# Mutating an antibody Fv against a CsgD family regulator

The target is a DNA-binding CsgD family transcriptional regulator from Sphingomonas.

Target sequence: MGMGDASPHPRDDNALTEREKTTLRLLLAGHDAKSIARELELSVHTVNERLRDARRKLGVASSREAARRLAAS

Starting Fv, numbered sequentially along each chain: VH: EVQLEESGGGLVTPGGSLRLSCAASGYTFRSYLMSWVRQTPEKRLEWVAFITKRTGEKSYPDTVKGRFTISRDDAKNTLYLQMSSLQSEDTAMYYCTRTENYKMDYWGRGTTLTVSS VL: QAVVTQESALTTSPGETVTLTCRSSTGAVTDGNFANWVQEKPDHLFTGLIGATNKRVAGVPVRFSGSLIGGKAALTITGAQTEDEAIYFCALQYDDTWVFGGGTKLTVL

All structures and binding effects here are computed predictions, not measurements.

## Heavy-chain Y to N at position 102

Y102 sits in CDR-H3, with no contacts to assign because the starting Fv cannot be placed reliably on the target. The mutant is predicted to bind far better and becomes the parent.

N102 hydrogen-bonds to the backbone of target E41, and its own backbone also bonds to that residue. A small amide probably lets the loop approach more closely than an aromatic ring does.

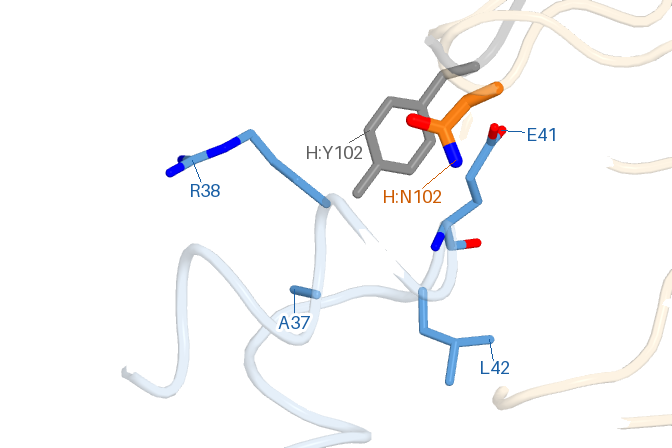
Heavy-chain Y (gray) to N (orange) at position 102, with target A37, R38, E41 and L42 (blue). These views use one predicted model apiece and draw its polar contacts as dashes; the text follows the consensus of the predictions, so the two can differ.

## Heavy-chain L to Q at position 33

L33, in CDR-H1, rests against target E41. With glutamine, the modelled interaction gets much weaker, so leucine stays.

Q33 only grazes target L40 and E41, although light-chain D95 gains packing against target T46. Even glutamate has a nonpolar stretch of side chain, which leucine may cover better.

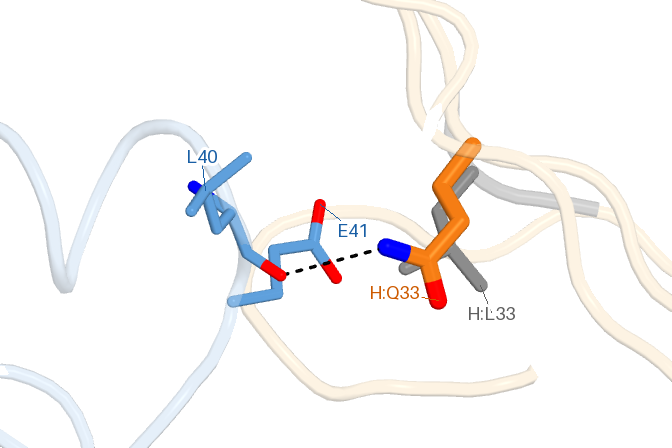
Heavy-chain L to Q at position 33, with target L40 and E41.

## Heavy-chain N to L at position 102

The parent's N102 hydrogen-bonds with target E41 through both side chain and backbone. The mutant is predicted to bind far worse and is dropped.

No dependable binding mode remains. Leucine is close to asparagine in size but lacks its amide, suggesting that polarity matters here.

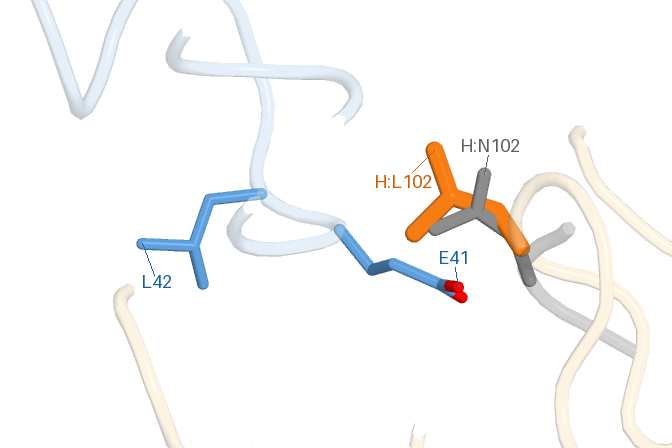
Heavy-chain N to L at position 102, with target E41 and L42.

## Heavy-chain L to H at position 33

Histidine replaces the leucine lying against target E41. Predicted binding is much worse, and the parent stands.

H33 still contacts E41, but that residue loses its salt bridge to heavy-chain K53 and the bond from its backbone to heavy-chain N102. The bridge between light-chain D96 and target R50 also goes. The rigid ring may shift the fit across the interface.

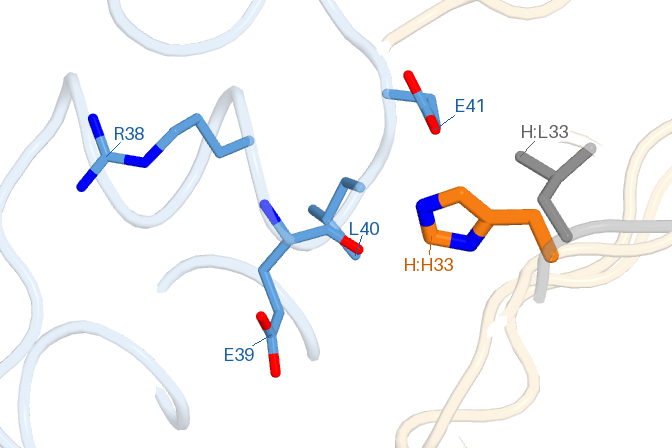
Heavy-chain L to H at position 33, with target R38, E39, L40 and E41.

## Heavy-chain L to F at position 33 and E to D at position 57

L33 contacts target E41, while E57 in CDR-H2 forms a salt bridge with target R50. Together, the mutations make the modelled interaction far weaker, and neither is kept.

The Fv's placement becomes uncertain. Phenylalanine may be too bulky, or aspartate too short to reach R50, but their effects cannot be separated.

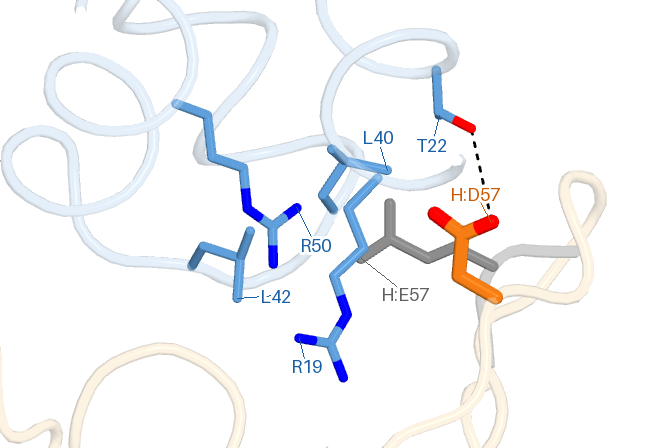
Heavy-chain E to D at position 57, with target R19, T22, L40, L42 and R50.

## Light-chain Q to N at position 93

Q93, in CDR-L3, hydrogen-bonds to the backbone of target E41. This mutant is predicted to bind much worse, so glutamine remains.

No reliable complex emerges. Asparagine offers the same amide on a chain one carbon shorter, so reach is the likely problem.

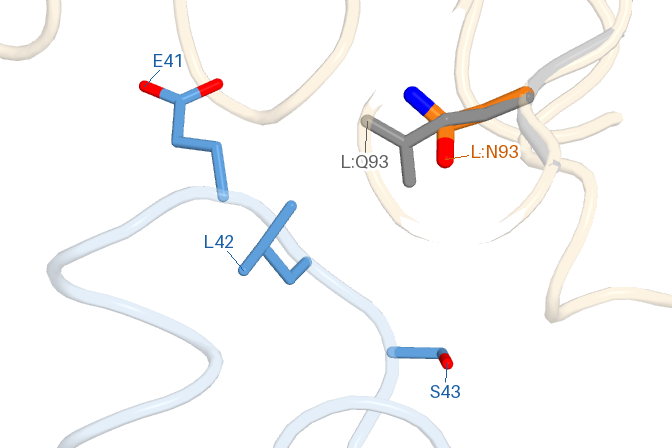
Light-chain Q to N at position 93, overlaid on the parent's pose, with target E41, L42 and S43.

## Light-chain D to V at position 95

D95, also in CDR-L3, hydrogen-bonds to target T46 but lies near the like charge of target E49. The modelled interaction gets far weaker with valine, which is discarded.

The mutant has no well-defined position on the target. Losing a polar partner for T46 may cost more than relieving the repulsion gains.

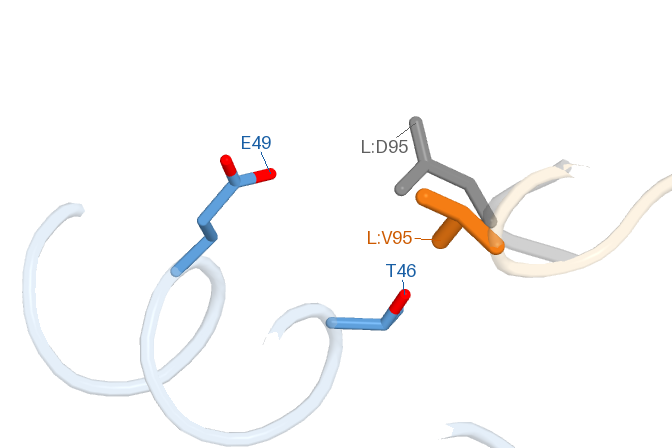
Light-chain D to V at position 95, overlaid on the parent's pose, with target T46 and E49.

## Heavy-chain K to R at position 53 and E to R at position 100

K53 in CDR-H2 forms a salt bridge with target E41, which E100 in CDR-H3 only brushes. The double mutant is predicted to bind better and becomes the parent.

R53 packs against target E39, forms a salt bridge with it, and hydrogen-bonds to the backbones of target R38 and E39. R100 stays marginal. Heavy-chain T55 gains contact with target L40, and heavy-chain N102 switches its side-chain bond from the backbone of E41 to its side chain. The broad guanidinium group of R53 may help, as may reversing the charge at position 100 near acidic target residues; neither mutation is tested alone.

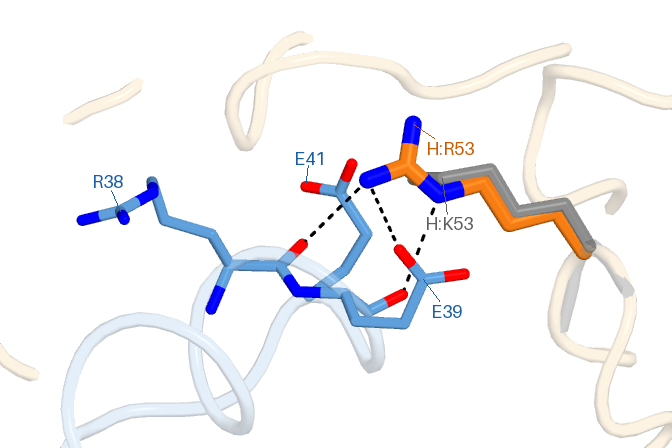
Heavy-chain K to R at position 53, with target R38, E39 and E41.

## Heavy-chain R to Y at position 53

R53 engages the charge of target E39 and the backbones of R38 and E39. Tyrosine makes predicted binding far worse and is not retained.

The complex can no longer be modelled with confidence. A neutral ring is probably a poor match for this acidic patch.

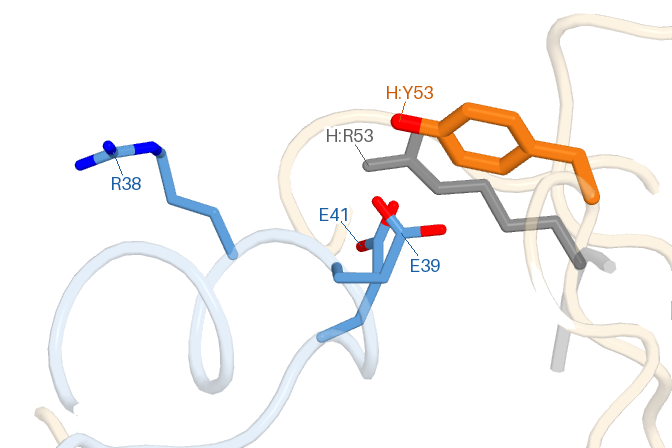
Heavy-chain R to Y at position 53, with target R38, E39 and E41.

## Heavy-chain R to Q at position 53

The same arginine, bonded to target R38 and E39, now becomes glutamine. The modelled interaction gets much weaker, leaving the parent unchanged.

Q53 keeps only a hydrogen bond to the E39 backbone. Since lysine and arginine each form a salt bridge from here, positive charge appears important.

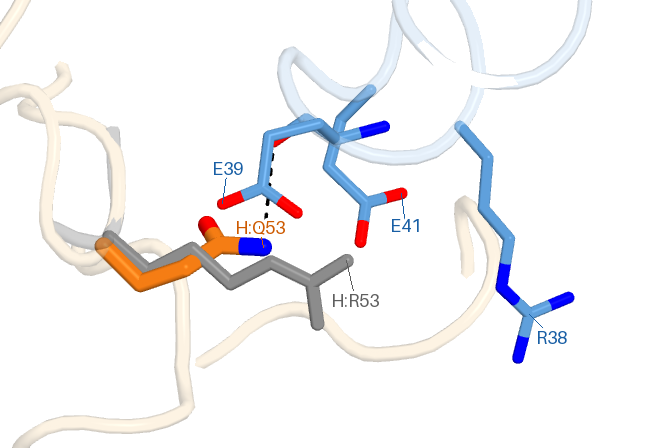
Heavy-chain R to Q at position 53, with target R38, E39 and E41.

## Heavy-chain K to Y at position 58

K58, in CDR-H2, hydrogen-bonds through its backbone to target R19. The mutant is predicted to bind worse and is set aside.

Y58 hardly reaches R19. Because the lost bond involves the backbone, the effect is probably indirect, perhaps a small shift of the loop.

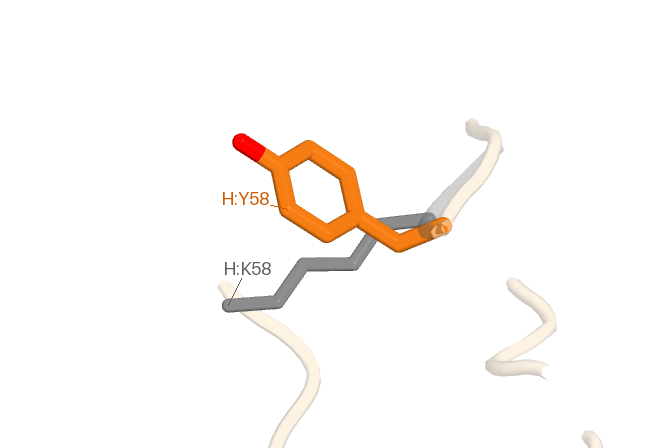
Heavy-chain K to Y at position 58, with no target residue close enough to draw.

## Heavy-chain N to F at position 102

N102 bonds to target E41 through its backbone and its amide. With phenylalanine, predicted binding is far worse, so asparagine stays.

As with tyrosine and leucine, no convincing arrangement is found. All three results point to a need for a compact, polar side chain.

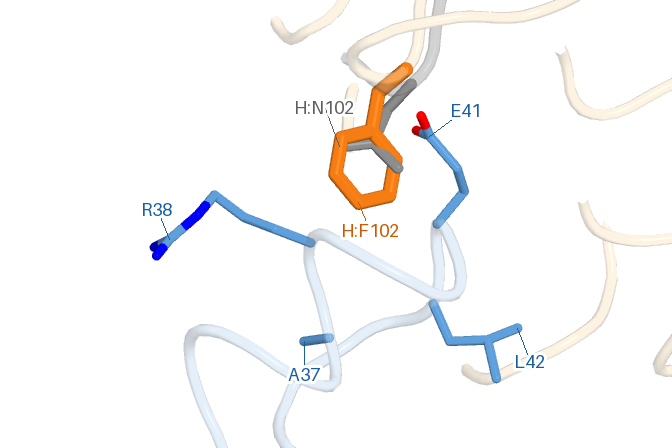
Heavy-chain N to F at position 102, with target A37, R38, E41 and L42.

## Heavy-chain T to V at position 55

T55, in CDR-H2, lies against the target's helical residues T22, L26 and L40. The modelled interaction gets stronger, and this mutant becomes the parent.

V55 packs only against L26, and heavy-chain E57 loses its packing with target R19, so the contacts alone do not explain the gain. Swapping a hydroxyl for a methyl may suit this leucine-rich surface.

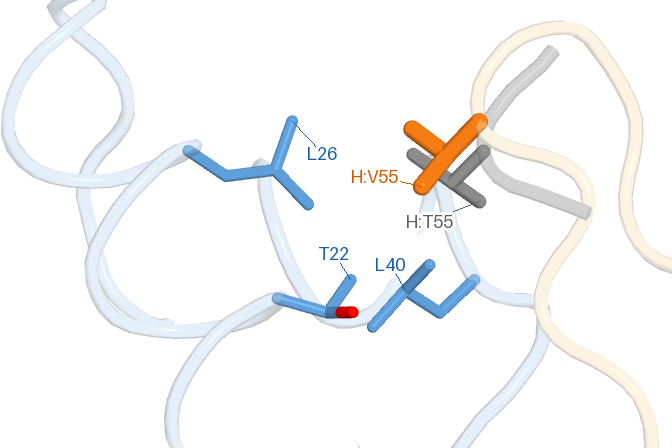
Heavy-chain T to V at position 55, with target T22, L26 and L40.

## Light-chain D to V at position 96

D96, in CDR-L3, sits against target R19 and forms salt bridges with target R19 and R50. The mutant is predicted to bind far worse and is not carried forward.

V96 touches target R19 and L42 but cannot pair with a charge. Heavy-chain E57 gains a bridge to R19, heavy-chain V55 moves from target L26 to T22, and heavy-chain T52 leaves target L40. These rearrangements apparently cannot replace the aspartate's salt bridges.

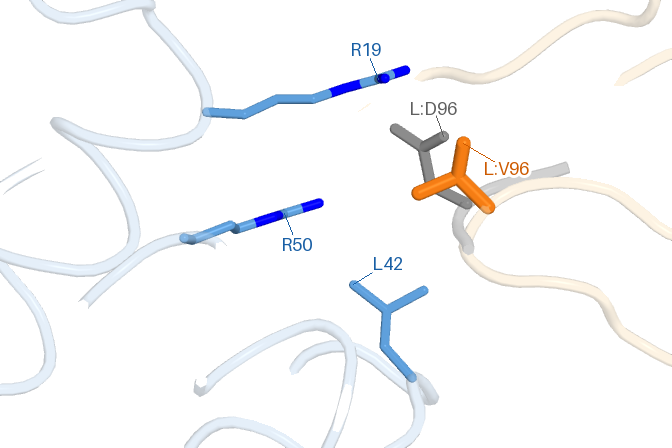
Light-chain D to V at position 96, with target R19, L42 and R50.

## Heavy-chain T to F at position 52

T52, in CDR-H2, contacts target L40. Phenylalanine makes the modelled interaction much weaker, so threonine remains.

F52 still meets L40, but heavy-chain R53 moves its salt bridge from target E39 to E41, V55 loses target L26, and N102 loses a bond to E41. New hydrogen bonds link R53 to the E39 backbone and heavy-chain S59 to target R19. The larger ring probably pushes its neighbours out of register.

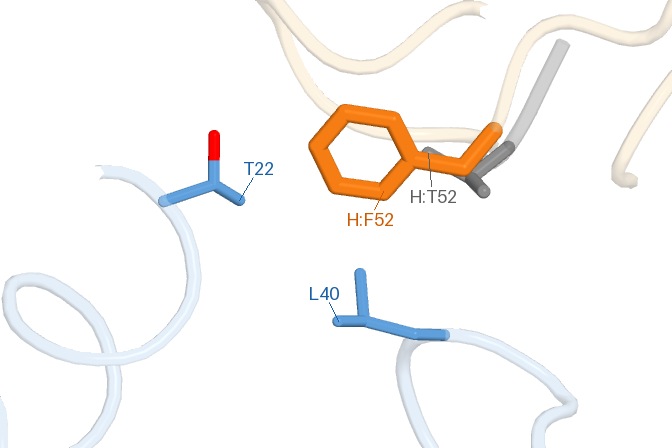
Heavy-chain T to F at position 52, with target T22 and L40.

## The resulting Fv

The best design is predicted to bind far better than the start and has a confidently modelled interface. It carries four heavy-chain mutations: K to R at position 53, T to V at position 55, E to R at position 100 and Y to N at position 102.

Final Fv: VH: EVQLEESGGGLVTPGGSLRLSCAASGYTFRSYLMSWVRQTPEKRLEWVAFITRRVGEKSYPDTVKGRFTISRDDAKNTLYLQMSSLQSEDTAMYYCTRTRNNKMDYWGRGTTLTVSS VL: QAVVTQESALTTSPGETVTLTCRSSTGAVTDGNFANWVQEKPDHLFTGLIGATNKRVAGVPVRFSGSLIGGKAALTITGAQTEDEAIYFCALQYDDTWVFGGGTKLTVL

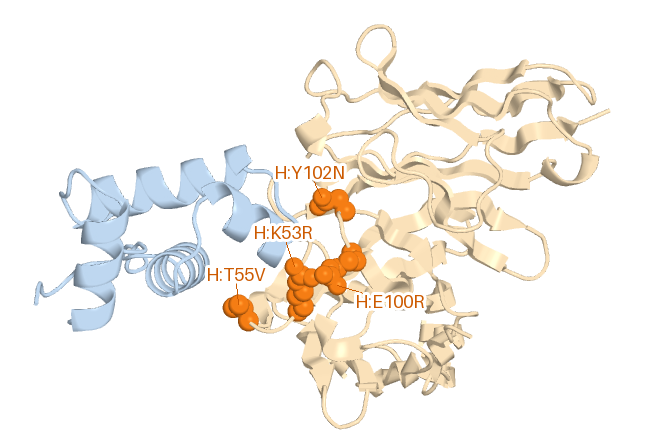
The final complex, with the target pale blue, the Fv pale orange and the mutated side chains as orange spheres.

## What this target wants from a binder

The predictions favor close hydrogen bonding around target loop residue E41, from a compact amide at heavy-chain 102, a longer amide at light-chain 93 and the backbone of heavy-chain N101. Heavy-chain L33 packs against E41, while light-chain F34, never varied, covers target L42 and S43.

On the flanking helices, they favor complementary charges: heavy-chain R53 and R54 facing target E39, heavy-chain E57 facing target R50, and light-chain D96 between target R19 and R50. They also favor a hydrogen-bonding side chain at light-chain 95 for target T46, a small residue at heavy-chain 52 and a small nonpolar one at heavy-chain 55.

They disfavor hydrophobic or aromatic residues at heavy-chain 102, polar or ring-bearing replacements for heavy-chain L33, aromatics at heavy-chain 52 and 58, a shorter side chain at light-chain 93, and loss of charge at heavy-chain 53 or light-chain 96.